A minibinder for the DUF2384 domain-containing protein of Mycobacteroides chelonae

The starting design is an 88-residue helical minibinder that lays its first two helices against its target, the DUF2384 domain-containing protein of Mycobacteroides chelonae. Every structure and outcome here is a computed prediction, and none comes from an experiment.

Target sequence: MASGAVDAEPSLDPREVVMAQARMILGDPLAALVNGSLSEPADSGQRDVQFMRSSVALAAFRLVAERNGEGLAKNWLISANGMADEAPVDLLYQGRYSDVMAAAETLVLSQ

Starting design: MLPEEIEEALSFILENVKELNKNFNFDNDKAGKRQIRIYVRFLRRLIEENLTEEIKKYLRKRLKRSKSEEARIAYRNIERFFLEEQAE

Folding the sequences together gives this model.
């Protein structure tokens, strides 16, 4: 009886943890642009979308920031890629997550 | 009145547009046009909520209060592209 109640108390959705990390690491304005919304997700489907965008944005950010610094990594997320007419944030909105990671890897390899 | 989070996001975008304006003529520079359209898409994604009129009012207020011609050009361009997207 008591053991079950203790385990049930932390009900934080793992998706919300990642989304909160995105706000902390990227800053509130950039995280809002990554998610395309400043509102809490209206349902589980919207939460999944924002979770995926936050997860991929953080992974790409960490990869770029390790080599190029946090300032450049944040700017990169919102800047047109010379190879494409879209910023990494646009690719996130399109669900093109592997393309975001490929773009980050290309930048890091080009130094 | 805008929520603080929205105002911060708008201010962030506007500062980046001001930086672009230092290096680009948006009528003649394909790279500059591409970048301003990307920023406008970002704003459109945020304003699809019930705050559309408040965001327009904020952009116009920033345009009127700007004391730098570069900033004014930037705000005018972002408003122009924003209105073009809406007419669609």
């Amino acid at each position: 009886m008591a053991s079950g109640a203790v385990d049930a108390e932390p009900s934080l959705d793992p998706r919300e943890v990642v989304m909160a990390q995105a706000r902390m690491i990227l800053g509130d304005p950039l995280a809002a642009l990554v998610n395309g919304s400043l509102s809490e997700p209206a349902d589980s489907g919207q939460r999944d979308v924002q979770f995926m965008r936050s997860s991929v944005a953080l992974a790409a950010f960490r990869l770029v920031a390790e080599r190029n610094g946090e300032g450049l990594a944040k700017n990169w997320l919102i800047s047109a890629n010379g190879m494409a007419d879209e910023a990494p944030v646009d690719l996130l909105y399109q669900g093109r997550y592997s393309d975001v990671m490929a773009a980050a890897e290309t930048l890091v390899l080009s130094q | 009145m805008l929520p603080e989070e929205i105002e911060e996001a708008l201010s962030f975008i506007l500062e980046n547009v001001k930086e672009l304006n230092k290096n680009f003529n948006f009528d003649n520079d394909k790279a500059g046009k591409r970048q301003i359209r990307i920023y406008v898409r970002f704003l459109r994604r945020l304003i699809e909520e019930n705050l559309t009129e408040e965001i327009k009012k904020y952009l116009r207020k920033r345009l009127k209060r700007s004391k730098s011609e570069e900033a004014r050009i930037a705000y005018r361009n972002i408003e122009r592209f924003f209105l073009e997207e809406q007419a669609e």

On binder helix 1, Ile6 rests on target Leu38, while Phe12 covers target Pro29, Leu33 and Ile78. Helix 2 brings Phe42 and Leu46 to the same hydrophobic surface, and its arginines form salt bridges with target Asp85 and Asp90. All mutations are in the binder, and each variant is made from the running best, initially this design.

1. Is Glu8Arg with Ile13Thr, Gln35Gly and Arg41Ile an upgrade over the running best? Glu8 lies near the like-charged target Asp28, and Ile13 grazes target Leu33. Gln35 hydrogen-bonds to the target backbone at Ile78 and Ala80, and Arg41 pairs with target Asp90. No, it is a large predicted downgrade, with no reliable placement on the target. Removing the hydrogen bonds and salt bridge may be responsible, and glycine can also loosen a helix.

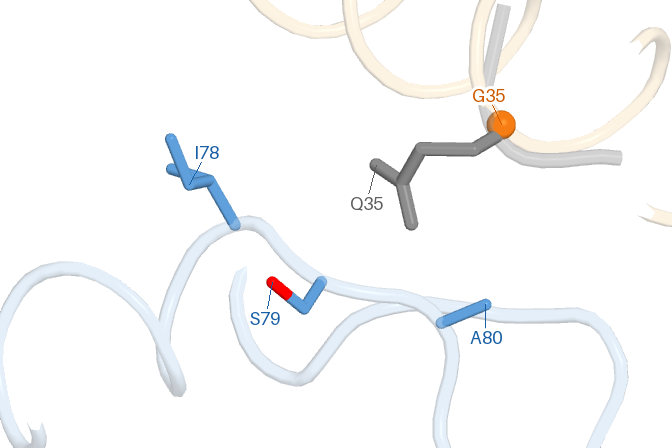
Gln35Gly is overlaid on the earlier pose, with the old side chain gray, the new residue orange, and target Ile78, Ser79 and Ala80 blue. The close-ups each come from a single predicted structure, whose polar contacts are dashed; the description keeps to bonds found in a majority of the models.

2. Does Phe42Leu with Thr52Arg favour or disfavour binding? Phe42 sits against target Leu33, Ile78 and Val89, while Thr52, on helix 3, has no lasting contact. The pair strongly favours predicted binding and becomes the running best. Leu42 keeps target Ile78 and Val89, Phe12 gains target Leu30, and Arg52 stays off the interface. A smaller side chain at 42 may let the helices settle better, though its effect is not isolated.

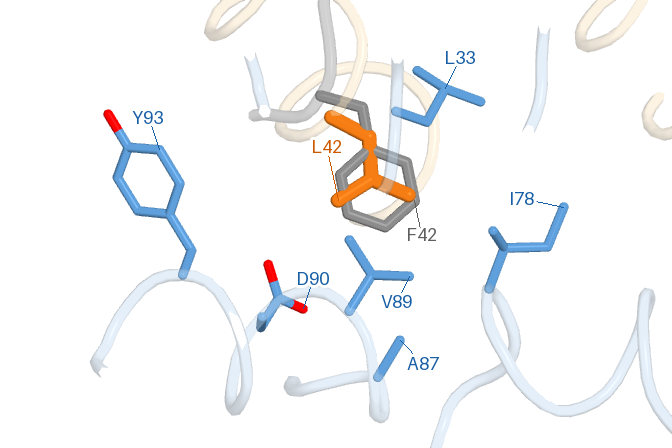
Phe42Leu is shown with target Leu33, Ile78 and Val89.

3. Do Leu43Phe and Gln86Met weaken binding? Leu43, on helix 2, only brushes target Leu33, and Gln86, on helix 4, has no steady partner. No, they strengthen predicted binding, and both are carried forward. Neither adds a contact, and Ile13 loses its packing against target Leu33, so the contacts do not explain the gain.

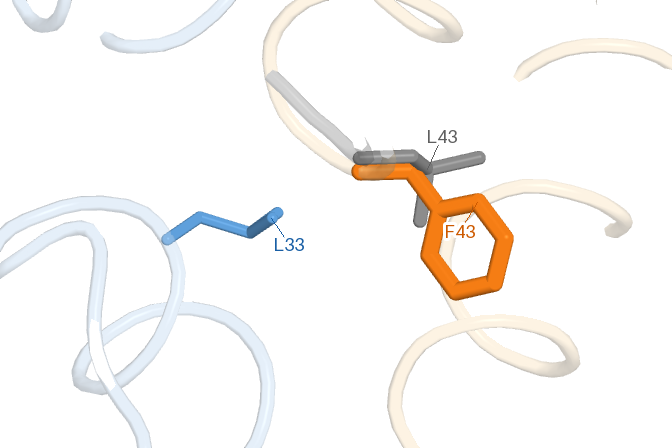
Leu43Phe is shown beside target Leu33.

4. If we make Lys22Arg and Leu63Ala, do we lose affinity? These positions, on helices 1 and 3, lie outside the interface. Yes, predicted affinity falls. The new residues do not engage the target either, so contacts offer no explanation. Shortening Leu63 might weaken the binder's own packing.

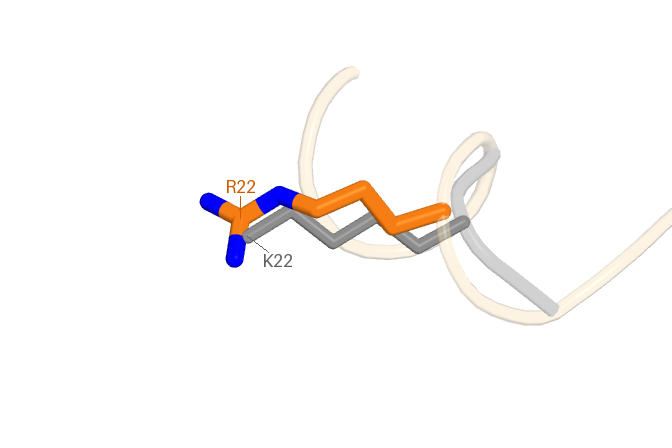
Lys22Arg is shown with no target residue close enough to draw.

5. Is Tyr39Lys with Glu88Gln worth synthesizing for tighter binding? Tyr39, on helix 2, leans on target Ile78, while the terminal Glu88 has no lasting contact. Probably not; predicted binding is about the same, and the running best stands. Lys39 still packs against target Ile78 and hydrogen-bonds to its backbone and to target Ser79. Gln35 loses its own bond to that backbone, so gains and losses may cancel.

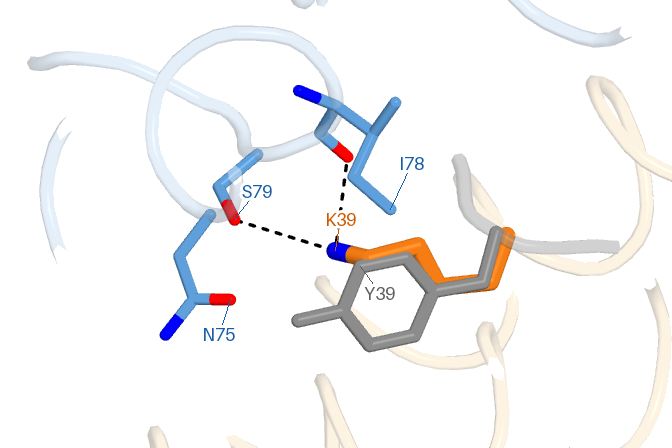
Tyr39Lys is shown with target Asn75, Ile78 and Ser79.

6. Is Ile13Leu with Leu42Asn an upgrade? Ile13 skims target Leu33, and Leu42 rests on target Ile78 and Val89. No, it is a predicted downgrade. Leu13 makes no steady contact, and Asn42 trades target Ile78 for a hydrogen bond to target Asp90. That bond probably cannot repay the cost of placing an amide on a hydrophobic patch.

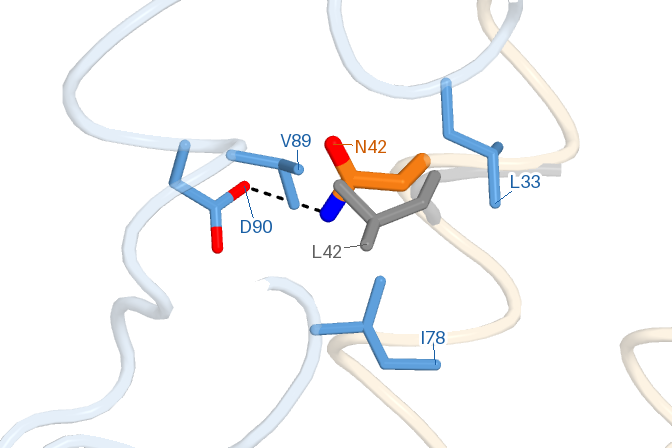
Leu42Asn is shown with target Leu33, Ile78, Val89 and Asp90.

7. Does Ile6Val with Leu42Phe favour or disfavour binding? Ile6 meets target Leu38, and Leu42 meets target Ile78 and Val89. It strongly disfavours predicted binding. Val6 keeps its partner, and Phe42 adds target Leu33 and Ala87. Together with variant 2, this suggests that the ring touches more but fits less well, although the shorter Val6 may share the blame.

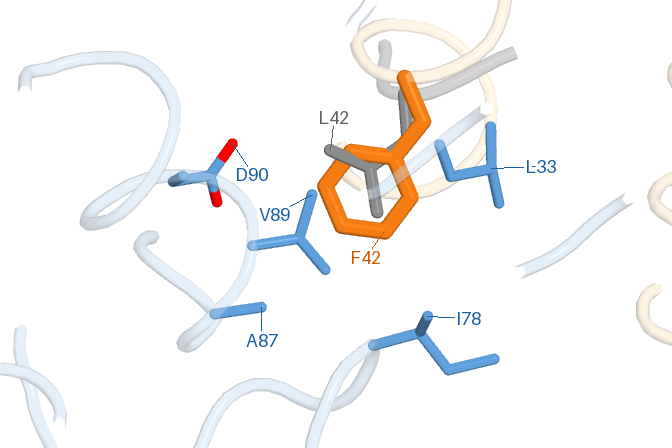
Leu42Phe is shown with target Leu33, Ile78, Ala87 and Val89.

8. Do Asn16Gln, Tyr39Lys, Leu42Ile and Tyr58Glu weaken binding? Asn16, on helix 1, just reaches target Asn75 and Ile78. Tyr39 and Leu42 both lean on target Ile78, and Tyr58, on helix 3, is off the interface. No, they strengthen predicted binding, and all four enter the running best. Gln16 hydrogen-bonds to target Asn75 and packs against it and Ile78. Lys39 bonds as in variant 5, Ile42 adds target Leu33, and Glu58 has no partner. Arg34 also gains bonds to the target backbone at Met83 and Ala84, while Arg45 loses its salt bridge to target Asp90. Since variant 5 brings no gain with Lys39, glutamine's longer reach is a plausible contributor, but no mutation is isolated.

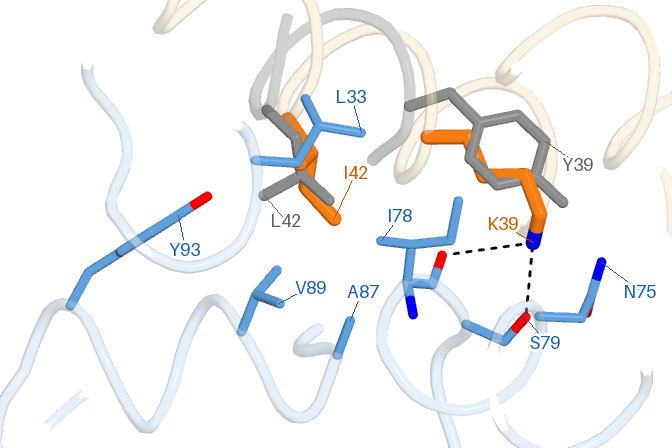
Leu42Ile and Tyr39Lys are shown with target Leu33, Ile78, Ser79 and Val89.

9. If we make Phe12Asn, Ile38Phe, Lys39Phe and Leu46Tyr, do we lose affinity? Phe12 and Leu46 pack around target Leu33, Ile38 rests on target Ala80 and Asp85, and Lys39 bonds to target Ile78 and Ser79. Yes, predicted affinity falls sharply, and no dependable binding position emerges. Removing one hydrophobic anchor while adding three bulky rings probably spoils the fit.

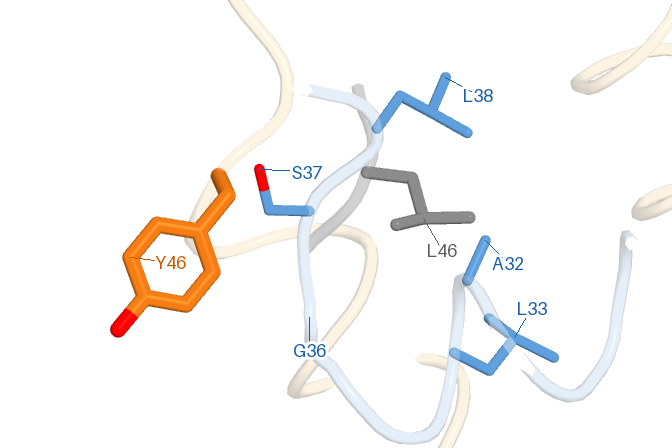
Leu46Tyr is overlaid on the earlier pose near target Ala32, Leu33, Gly36 and Ser37.

10. Is Glu8Val with Gln35Phe worth synthesizing for tighter binding? Glu8 grazes target Pro29, while Gln35 lies along target Ser79 and Ala80, bonding to the latter's backbone. No, it is predicted to bind worse. Val8 packs against target Pro29 and Phe35 against target Ala80, but the ring cannot supply the backbone hydrogen bond, which may matter more.

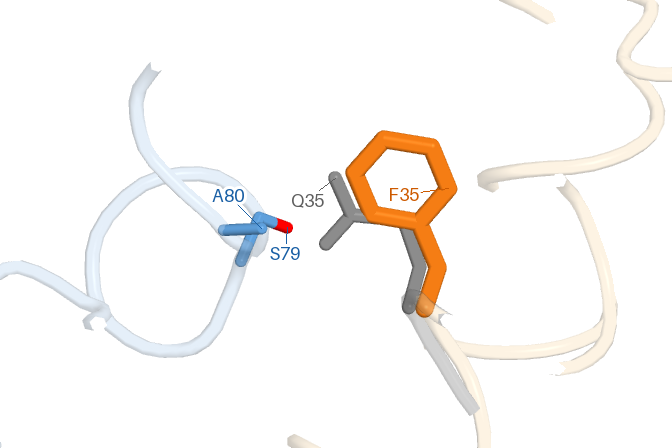
Gln35Phe is shown with target Ser79 and Ala80.

11. Is Ala31Tyr with Lys64Glu an upgrade? Neither Ala31, on helix 2, nor Lys64, on helix 3, steadily touches the target. No, it is a predicted sideways move and is not kept. The replacements also stay clear of the target, which may be why they are tolerated.

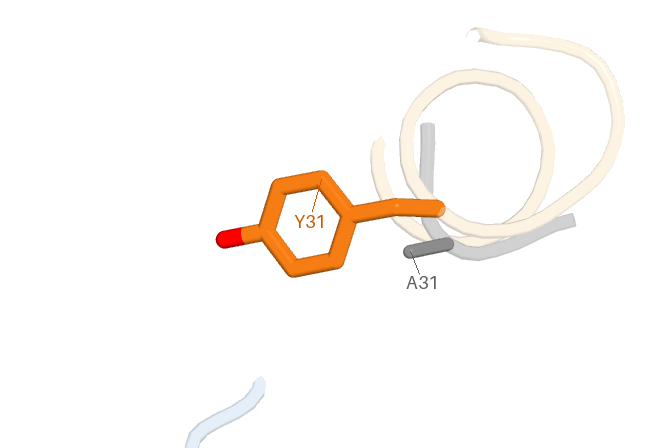
Ala31Tyr is shown with no target residue within drawing range.

12. Does Gln35Val with Leu46Met favour or disfavour binding? Gln35 bonds to the backbone of target Ala80, and Leu46 nestles against target Ala32, Leu33, Gly36 and Ser37. It strongly disfavours predicted binding. Val35 has no steady contact, Met46 exchanges target Ser37 for Leu38, and Gln16 loses its packing on target Ile78. Arg45 regains its salt bridge, but the lost hold on the target loop at Ala80 probably outweighs this.

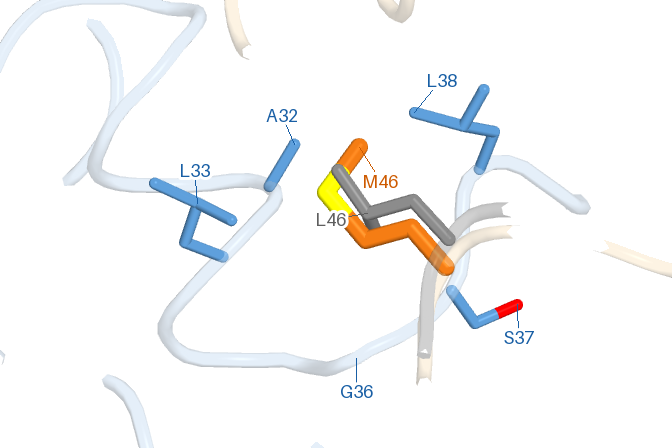
Leu46Met is shown with target Ala32, Leu33, Gly36, Ser37 and Leu38.

13. Do Ile42Leu and Glu79Leu weaken binding? Ile42 contacts target Leu33, Ile78 and Val89, while the binder's Glu79, on helix 4, is off the interface. No, predicted binding looks about the same, and the running best stays. Leu42 swaps target Leu33 for Tyr93, and the new Leu79 finds no partner. Position 42 seems to accept either branched aliphatic residue.

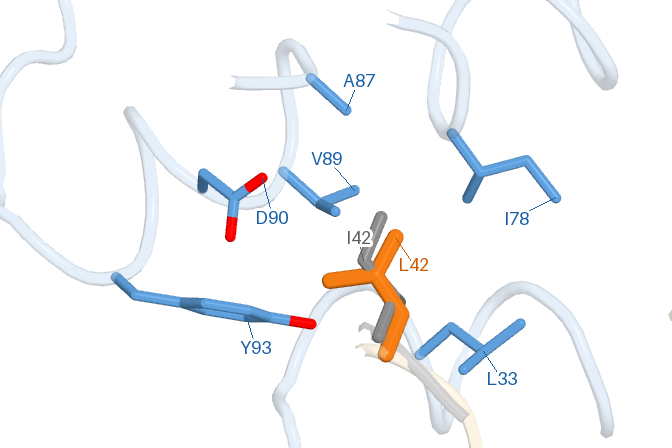
Ile42Leu is shown with target Leu33, Ile78, Val89 and Tyr93.

14. If we make Lys39Glu and Phe43Gln, do we lose affinity? Lys39 hydrogen-bonds to target Ser79 and the Ile78 backbone, and Phe43 lightly touches target Leu33. Yes, predicted affinity falls steeply, and the binder's placement becomes uncertain. Glutamate cannot donate lysine's hydrogen bonds and may be repelled by the acidic target loop nearby. Gln43 may also disturb the binder's hydrophobic packing.

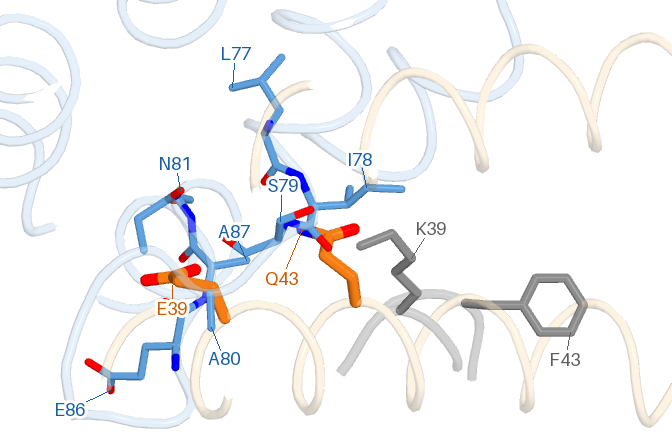
Lys39Glu and Phe43Gln are overlaid on the earlier pose near target Ile78, Ser79 and Glu86.

15. Is Gln16Ile with Gln35Asn worth synthesizing for tighter binding? Gln16 hydrogen-bonds to target Asn75, and Gln35 holds target Ser79 and Ala80. No, it is predicted to bind far worse. Ile16 retains only target Ile78, while Asn35 keeps the backbone bond to target Ala80 but no longer packs against it. Losing the bonds to target Asn75 is a likely cost, perhaps compounded by the shorter reach at 35.

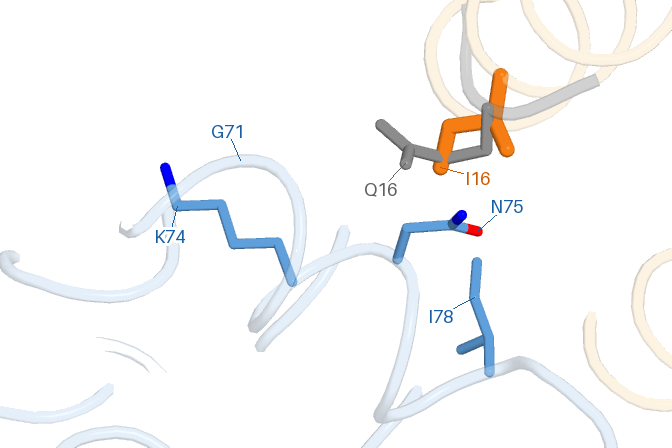
Gln16Ile is shown with target Gly71, Lys74, Asn75 and Ile78.

16. Is Phe12Tyr with Leu46Gln an upgrade? Phe12 covers target Pro29, Leu30 and Leu33, and Leu46 adjoins it on target Ala32 and Leu33. No, it is a large predicted downgrade, without a trustworthy docked arrangement. Both mutations bring polar groups to a hydrophobic surface, where shedding their water is probably costly.

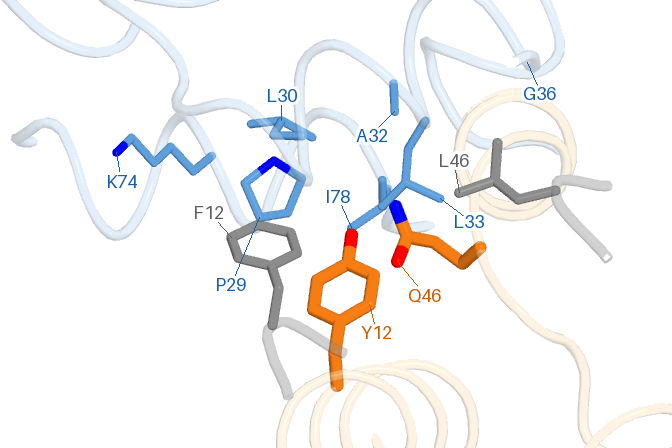
Leu46Gln and Phe12Tyr are overlaid on the earlier pose near target Pro29, Leu30, Ala32 and Leu33.

17. Does Ile6Arg with Glu8Gly favour or disfavour binding? Ile6 packs against target Leu38, and Glu8 brushes target Pro29. It strongly disfavours predicted binding. Arg6 and Gly8 only graze those partners, and Arg34 loses its bond to the backbone of target Met83. Weaker hydrophobic packing and a helix loosened by glycine are both plausible causes.

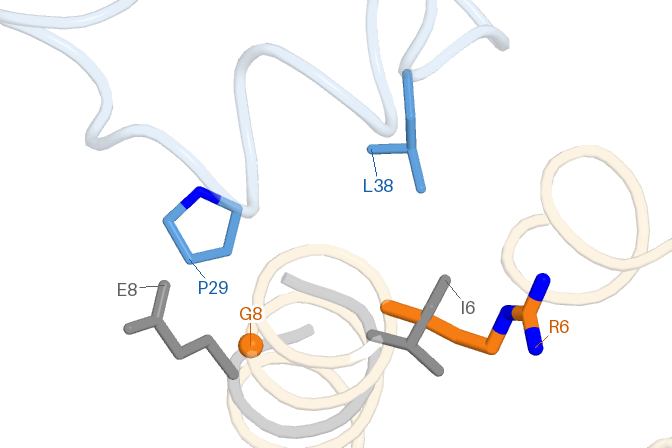
Ile6Arg and Glu8Gly are shown with target Pro29 and Leu38.

The overall best is variant 8, which has a confidently modelled interface and is predicted to bind far better than the start. It carries Asn16Gln, Tyr39Lys, Phe42Ile, Leu43Phe, Thr52Arg, Tyr58Glu and Gln86Met.

Final design: MLPEEIEEALSFILEQVKELNKNFNFDNDKAGKRQIRIKVRIFRRLIEENLREEIKKELRKRLKRSKSEEARIAYRNIERFFLEEMAE

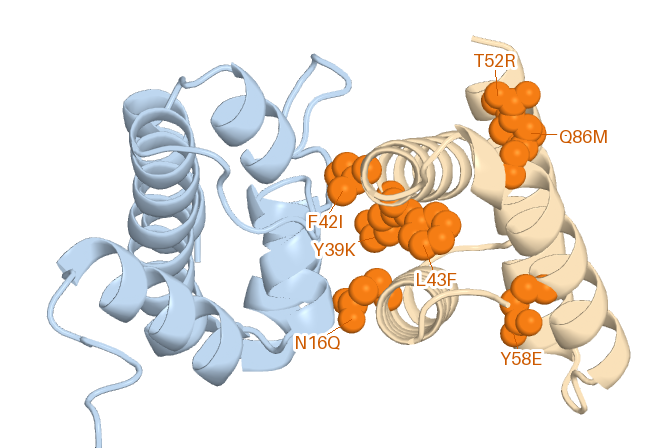
The final complex is shown with the target pale blue, the binder pale orange, and side chains that differ from the start as orange spheres.

The predictions favour a closely fitted hydrophobic centre, although every variant combines mutations, so each preference is an inference. Ile6 covers target Leu38, Phe12 and Leu46 surround target Leu33, and isoleucine or leucine at 42 suits target Ile78 and Val89 better than phenylalanine or asparagine does. Ile38 extends the packing to target Ala80.

Around that centre, they favour long hydrogen-bond donors: Gln16 for target Asn75, and Gln35 for the backbone of target Ala80. Lysine or tyrosine serves at 39, while Arg34 and Arg41 complement target Asp85 and Asp90. They argue against polar residues at 6, 12, 42 and 46, replacing either glutamine, an acid at 39, glycine in the contact helices, and crowding the interface with extra rings.